The target is a DUF3806 domain-containing protein from Intrasporangium chromatireducens, possibly a single domain of it. The site is a largely helical surface beside an acidic loop, and the binder is a nanobody, numbered sequentially along its chain.

Target sequence: MAVFGPSGFDEPQNLAELLHRHERLASWLAADGRALRHDRAGVAEVDSLLDGWRDDREIGPMVGNEVGPYLGCVVVDAVPEAHWSVRPNGQPVVSVAGQELNVIEIVARRLDTGHPRLPDVLDGATERR

Starting nanobody: QVQLQESGGGLVQPGGSLRLSCAASGDTSGIGVVGWYRQAPGHQRELVAVKIGKRTPAYTESVKGRFTISRDNARKMVYLQMNSLKPEDTAVYYCNAQSSSWRGGYGLRDDYWGQGTQVTVSS

Predicted complex (target, then binder):
């Protein structure tokens, strides 16, 4: 079920469960002979592949929407007070100490400008400034 | 919406062959990634094969050299040719499709999944 459809938003548990399903991303890594890790090393590996994936005709359009939630899940797992929430426009964000990380827009910016590097985003969230 | 239906499963002796078919219906124009997964009783669903666009397909280690994924866009079909079958290949096999254009918007999207077809390899 799509999270951002009219019927896609039921409860926070259902949203978090859907956001933790990374089978697409795992399949793209498997196509390169890699396995998806759910940690900083995994984030760094995904970050290293982003430019190639962005330029791929078949997966490029999906990269931000798959990588953003993955980054967010790693943040939520690493930072005890972090949690998912949804903006009025339906976008999922990670709340960390009252600050919102719009992980989809963060990844879009990384794809567009090369920054921020995704491991740096994770480090920033865990260091809490 | 895309709907997927698997067929071609069955009972086969070790060393035998089966060809699984996955028929897609609906708007398949945005499907860039197809794959096959399998699930044996008591196990988690695992990737068997994935094909991304024109890239060389990738396979889980236990099936390399024995299984071949292929795609016929004109017929809206995905196939899994399974040779040299072993008892360890016994599972329900699921077709999977990833679409960049399904439902639209900036939200999360589920993959499309078939209902599965049983493959049993037994003497």
């Amino acid at each position: 079920m799509a999270v951002f459809g009219p019927s896609g938003f039921d409860e926070p548990q259902n949203l978090a469960e859907l956001l933790h399903r990374h089978e697409r991303l795992a399949s793209w890594l498997a196509a390169d002979g890699r396995a998806l890790r759910h940690d900083r090393a995994g984030v760094a590996e995904v970050d290293s592949l982003l430019d190639g994936w962005r330029d791929d005709r078949e997966i490029g359009p999906m990269v931000g929407n798959e990588v953003g939630p993955y980054l967010g899940c790693v943040v939520v797992d690493a930072v005890p007070e972090a949690h998912w929430s949804v903006r009025p426009n339906g976008q999922p964000v990670v709340s960390v100490a009252g600050q919102e990380l719009n992980v989809i827009e963060i990844v879009a910016r990384r794809l567009d400008t090369g920054h921020p590097r995704l491991p740096d985003v994770l480090d920033g969230a865990t260091e809490r400034r | 919406q895309v709907q997927l239906q698997e067929s071609g499963g069955g009972l086969v002796q070790p060393g035998g062959s089966l060809r699984l078919s996955c028929a897609a219906s609906g708007d398949t124009s945005g499907i860039g990634v197809v794959g096959w997964y399998r699930q044996a009783p008591g196990h988690q669903r695992e990737l068997v094969a994935v094909k991304i666009g024109k890239r060389t397909p990738a396979y889980t280690e236990s099936v390399k050299g024995r299984f071949t994924i292929s795609r016929d866009n004109a017929r809206k079909m995905v196939y899994l040719q399974m040779n040299s079958l072993k008892p360890e290949d016994t599972a329900v096999y699921y077709c999977n499709a990833q679409s960049s254009s399904w439902r639209g918007g900036y939200g999360l999207r589920d993959d499309y999944w078939g209902q599965g077809t049983q493959v049993t390899v037994s003497s």

Initially, the binder's CDR2 rests against target Trp28 and Ala31, while CDR3 engages target Arg24. All structures and outcomes here come from computation, not from laboratory measurement. Each mutant is compared with the reference, the best design so far.

The first mutant combines Tyr106→Arg and Asp111→Lys in CDR3, and predicted binding is much weaker. No reliable pose emerges. Tyr106 lay against target Gln91, and Asp111 formed a salt bridge with target Arg24, which lysine would probably repel.

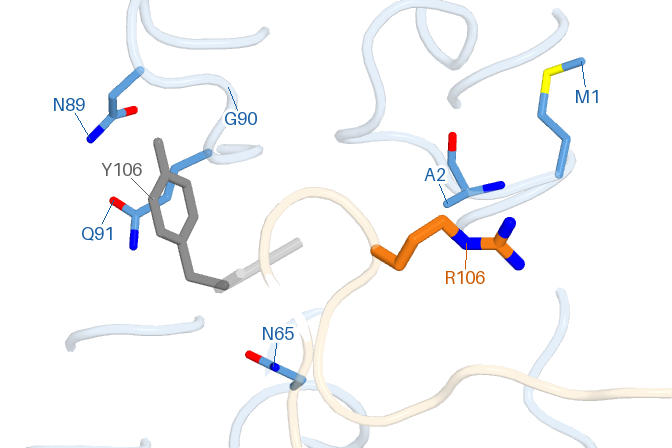
Tyr106→Arg near target Asn89, Gly90 and Gln91, with the old side chain gray, the new one orange and target residues blue. Throughout, dashed lines are the polar contacts of just the one model drawn; the description keeps to bonds found in a majority of the models.

With Gly32→His in CDR1, Gln98→Trp and Tyr106→Asn, predicted binding again falls sharply, and the pose is uncertain. Gln98 hydrogen-bonded to target Ser27 and Trp28, a role that bulky tryptophan is unlikely to reproduce, though any of the three mutations could contribute.

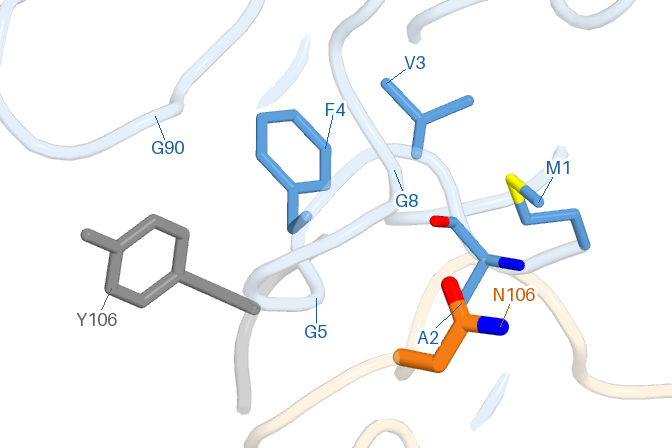
Tyr106→Asn near target Met1 to Gly5.

Pro57→Thr with Leu108→Tyr gives stronger predicted binding. Neither original residue had a lasting target contact. Thr57 only grazes target Ala31, but Tyr108 packs against target Met1 and Val3, suggesting that its ring finds useful hydrophobic surface on the N-terminal strand. The pose shifts: binder Val33 reaches target Trp28 and binder Lys51 pairs with target Glu58, while salt bridges to target Glu23 and Asp32 disappear. Both mutations enter the reference.

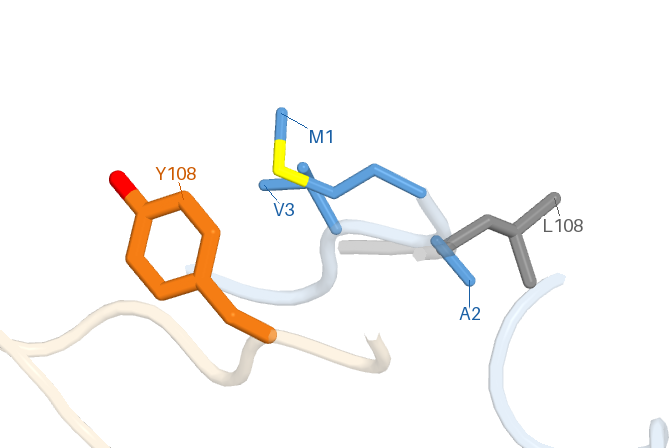
Leu108→Tyr beside target Met1, Ala2 and Val3.

Gly32→Arg and Ser99→Lys together leave predicted binding far weaker, with no dependable pose. Gly32 sat just against target Glu58, Ile59 and Met62, and Ser99's backbone bonded to target Arg24. Long, positive side chains may not fit here.

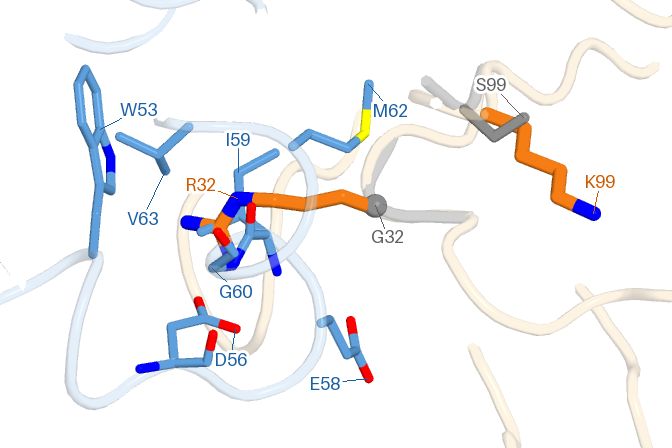
Gly32→Arg and Ser99→Lys with target Glu58, Ile59 and Met62.

For Ser100→Arg plus Ser101→Thr, predicted binding drops steeply and the binder cannot be placed reliably. Ser100 hydrogen-bonded to target Glu66, while Ser101 brushed target Asn65. Arginine complements glutamate in charge but may be too large for this spot.

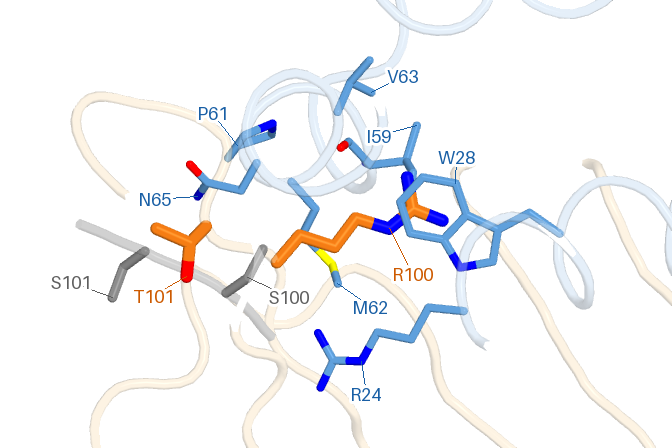
Ser100→Arg and Ser101→Thr near target Arg24, Met62 and Asn65.

Tyr106→Trp with Arg109→Val also makes predicted binding much weaker, leaving the pose unresolved. Tyr106 lay on target Gly5 and Pro6. Arg109 formed a salt bridge with target Glu66 and a hydrogen bond to the backbone of target Arg21, neither of which valine's side chain can make.

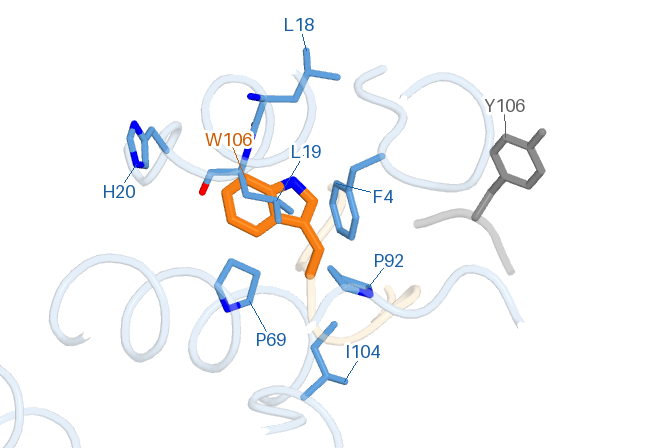
Tyr106→Trp with target Phe4, Leu18 and Leu19.

Pairing Gly53→Asp with Gly107→His greatly weakens predicted binding, and no convincing pose forms. Gly53 bordered target Asp56 and Glu58, so aspartate plausibly crowds an already negative loop. Gly107 shared a backbone hydrogen bond with target Phe4.

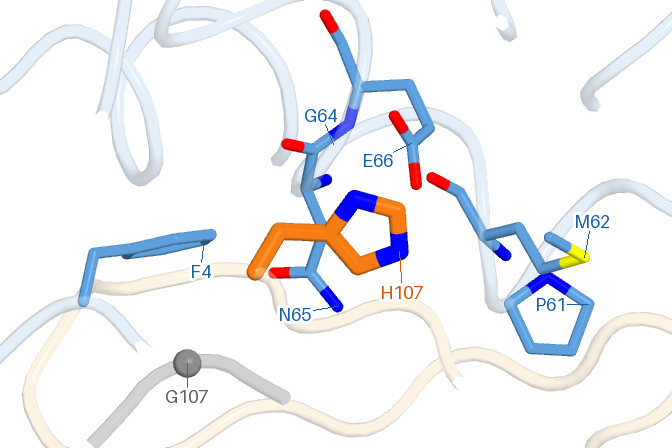
Gly107→His near target Phe4, Asn65 and Glu66.

The mutant carrying Arg55→Asp, Ser99→Leu and Ser100→Ala is predicted to bind far more weakly. Its pose is uncertain, but chemistry offers two suspects: Asp55 brings negative charge near target Asp56, and Ala100 lacks the hydroxyl to bond with target Glu66.

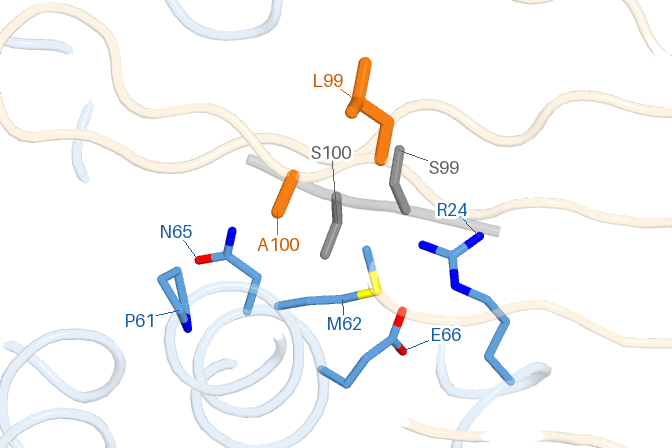
Ser100→Ala and Ser99→Leu near target Arg24, Met62 and Glu66.

Val50→Leu and Gly107→Phe strengthen predicted binding. Val50 scarcely reached target Ala31, whereas the longer leucine packs on both Ala31 and Trp28. Phe107 keeps the backbone bond to target Phe4 and adds side-chain packing against Phe4 and target Asn65. Both mutations appear to fill unused space, and both join the reference.

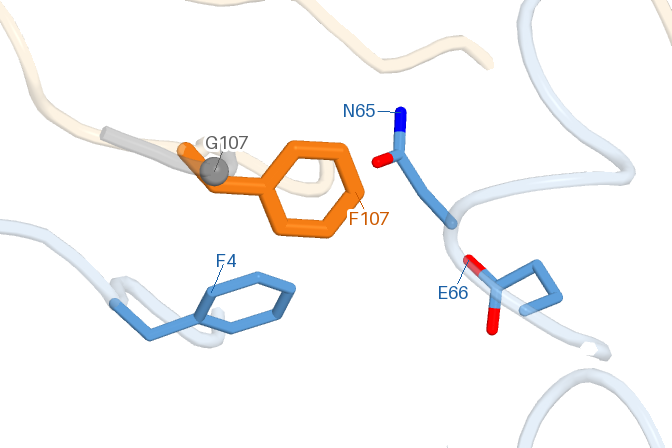
Gly107→Phe beside target Phe4, Asn65 and Glu66.

With Lys54→Arg and Ser100→Val, predicted binding is weaker. Arg54 repeats lysine's contacts with target Asp56 and Glu58. Val100 packs on target Met62 and Asn65, which serine only skimmed, but binder Gln98 loses a hydrogen bond to target Arg24. The branched valine may disturb its neighbours in CDR3.

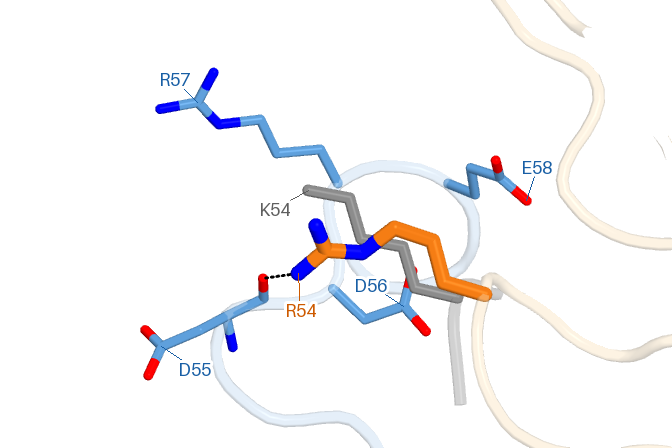
Lys54→Arg beside target Asp56 and Glu58.

Next come Lys54→Arg, Ala58→Gly and Phe107→Tyr, and predicted binding is stronger. Arg54 again preserves lysine's contacts. Gly58 gives up packing on target Ala31 and Asp32, while neighbouring binder Tyr59 gains a backbone bond with Ala31. Tyr107 retains the ring's packing, adds a backbone bond with target Val3 and hydrogen-bonds to target Glu66. Its hydroxyl is a plausible source of the gain, although it is not tested alone. All three mutations pass into the reference.

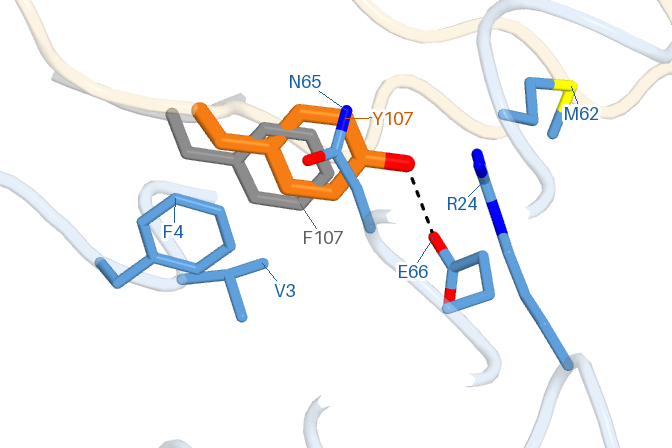
Phe107→Tyr among target Val3, Phe4, Asn65 and Glu66.

Gly32→Leu with Tyr107→His weakens predicted binding considerably. Leu32 packs on target Ile59 and Met62, but binder Arg71 loses its salt bridge to target Glu58. His107 holds only target Asn65, giving up target Val3, Phe4 and Glu66; its smaller ring apparently cannot span strand and helix.

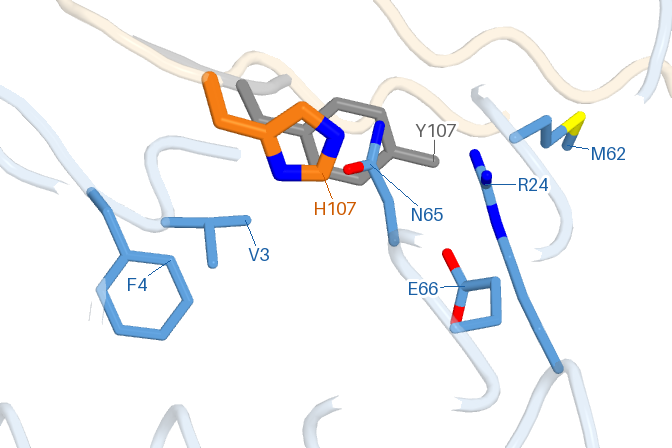
Tyr107→His among target Val3, Phe4, Asn65 and Glu66.

When Gly53→Ser accompanies Gly58→Phe, predicted binding is much weaker. Both add contacts: Ser53 bonds to the backbone of target Gly52, and Phe58 packs on target Ala31 and Asp32. However, binder Leu47, Leu50 and Arg54 lose packing on target Ala30, Ala31 and Glu58, respectively. The added bulk may unseat CDR2.

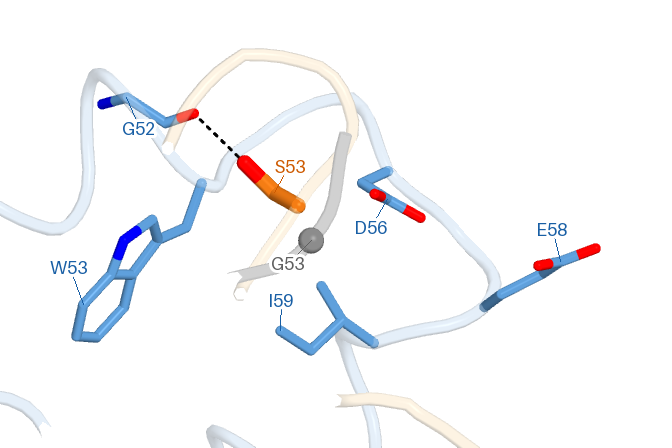
Gly53→Ser beside target Gly52, Trp53 and Asp56.

Gly32→Asp plus Ser100→Ile produces a large fall in predicted binding and no trustworthy pose. Aspartate would sit near the like-charged target Glu58, and isoleucine may crowd target Arg24 and Met62, which Ser100 touched only lightly.

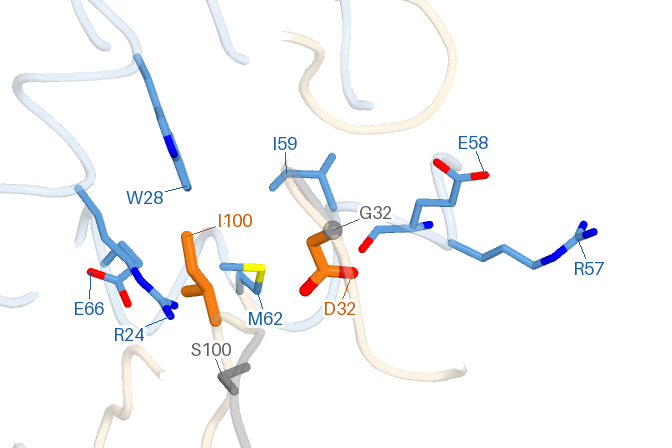
Ser100→Ile and Gly32→Asp near target Arg24, Glu58 and Met62.

After Tyr107→Asn and Arg109→Glu, predicted binding is far weaker. Asn107, like histidine, contacts only target Asn65. Glu109 still touches target Arg24, but the salt bridge with target Glu66 gives way to like charges side by side. Both positions also lose their backbone bonds to the target's N-terminal strand.

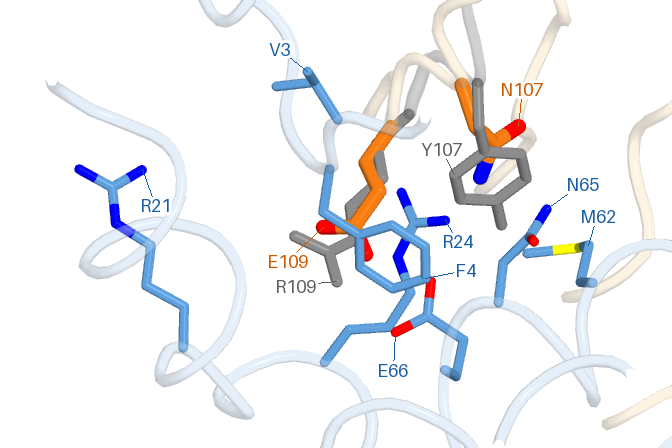
Tyr107→Asn and Arg109→Glu with target Phe4, Arg24, Asn65 and Glu66.

Combining Thr56→Asp, Ser99→Arg and Arg109→Gly yields weaker predicted binding. Binder Asp56 keeps threonine's hydrogen bond to target Trp53, but Arg99 loses the backbone bond to target Arg24. Gly109 forfeits arginine's packing and its bonds to target Met1, Arg21 and Glu66. New hydrogen bonds from binder Gln98 and Ser100 may soften the loss.

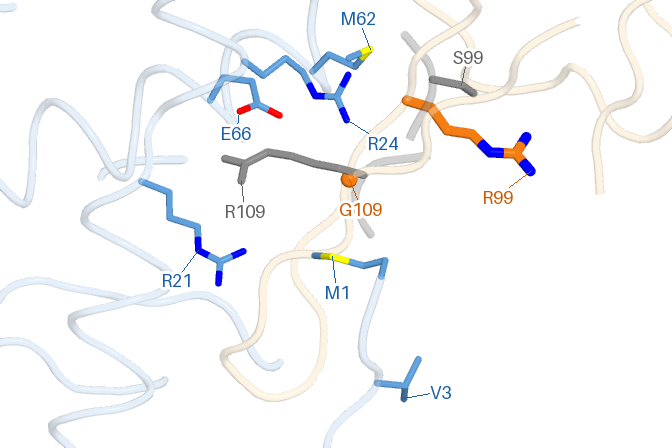
Arg109→Gly and Ser99→Arg near target Arg21, Arg24 and Glu66.

Ser99→Phe and Tyr107→Asp make predicted binding much weaker. Phe99 preserves the backbone bond to target Arg24, whereas Asp107 keeps no lasting target contact. A short, negative side chain seems a poor match for the space between target Phe4 and Glu66.

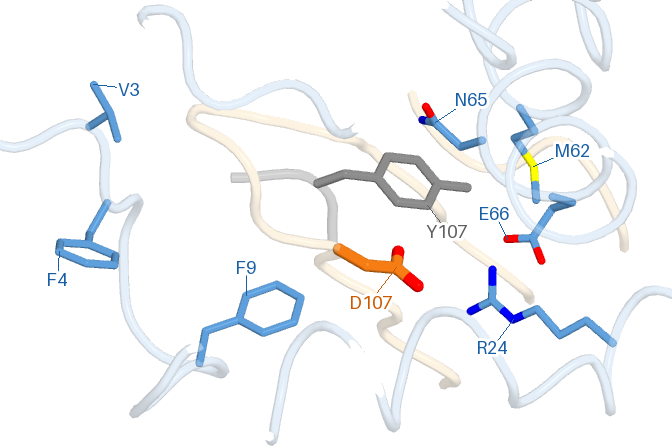
Tyr107→Asp among target Phe4, Asn65 and Glu66.

With Gly32→Thr, Ser99→Pro and Tyr108→Ala, predicted binding declines sharply. Thr32 packs on target Glu58 and Pro99 keeps the bond to target Arg24, but Ala108 loses tyrosine's packing on target Met1 and Ala2. Binder Ile52 and Arg54 also lose contacts, so the damage probably extends beyond the missing ring.

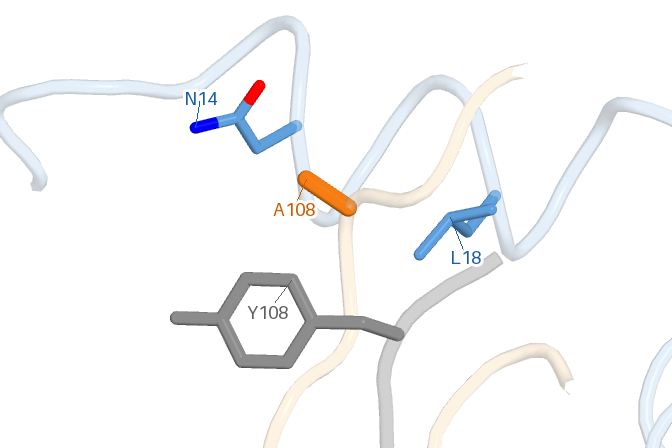
Tyr108→Ala with target Asn14 and Leu18.

The best design is therefore the reference carrying Val50→Leu, Lys54→Arg, Pro57→Thr, Ala58→Gly, Gly107→Tyr and Leu108→Tyr. Its modelled interface is confident, and its predicted binding is far stronger than the starting nanobody's.

Final nanobody: QVQLQESGGGLVQPGGSLRLSCAASGDTSGIGVVGWYRQAPGHQRELVALKIGRRTTGYTESVKGRFTISRDNARKMVYLQMNSLKPEDTAVYYCNAQSSSWRGGYYYRDDYWGQGTQVTVSS

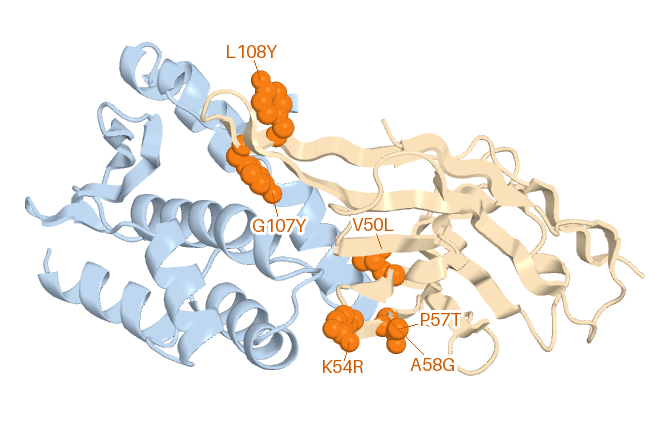
The final complex, with the target pale blue, the binder pale orange and side chains that differ from the start as orange spheres.

Against this target, the predictions favor a CDR3 that pairs with the N-terminal strand and covers it with aromatic rings at binder positions 106 to 108. Tyrosine suits 107 best among the residues tried, reaching both target Phe4 and Glu66. Binder Arg109 supplies a positive partner for that glutamate, Asp111 a negative one for target Arg24, and Gln98 hydrogen bonds to target Ser27 and Trp28. Binder Leu50 and Ile52 provide aliphatic packing around target Trp28, while basic residues at 54, 55 and 71 face the acidic loop.

The predictions also favor keeping glycine at binder positions 32, 53 and 58 and serine at 99 and 100. They argue against negative charge beside target Asp56, Glu58 or Glu66, smaller polar replacements for Tyr107, and bulk that gains one contact by displacing others. Because every mutant combines mutations, these preferences are inferred from patterns rather than isolated one position at a time.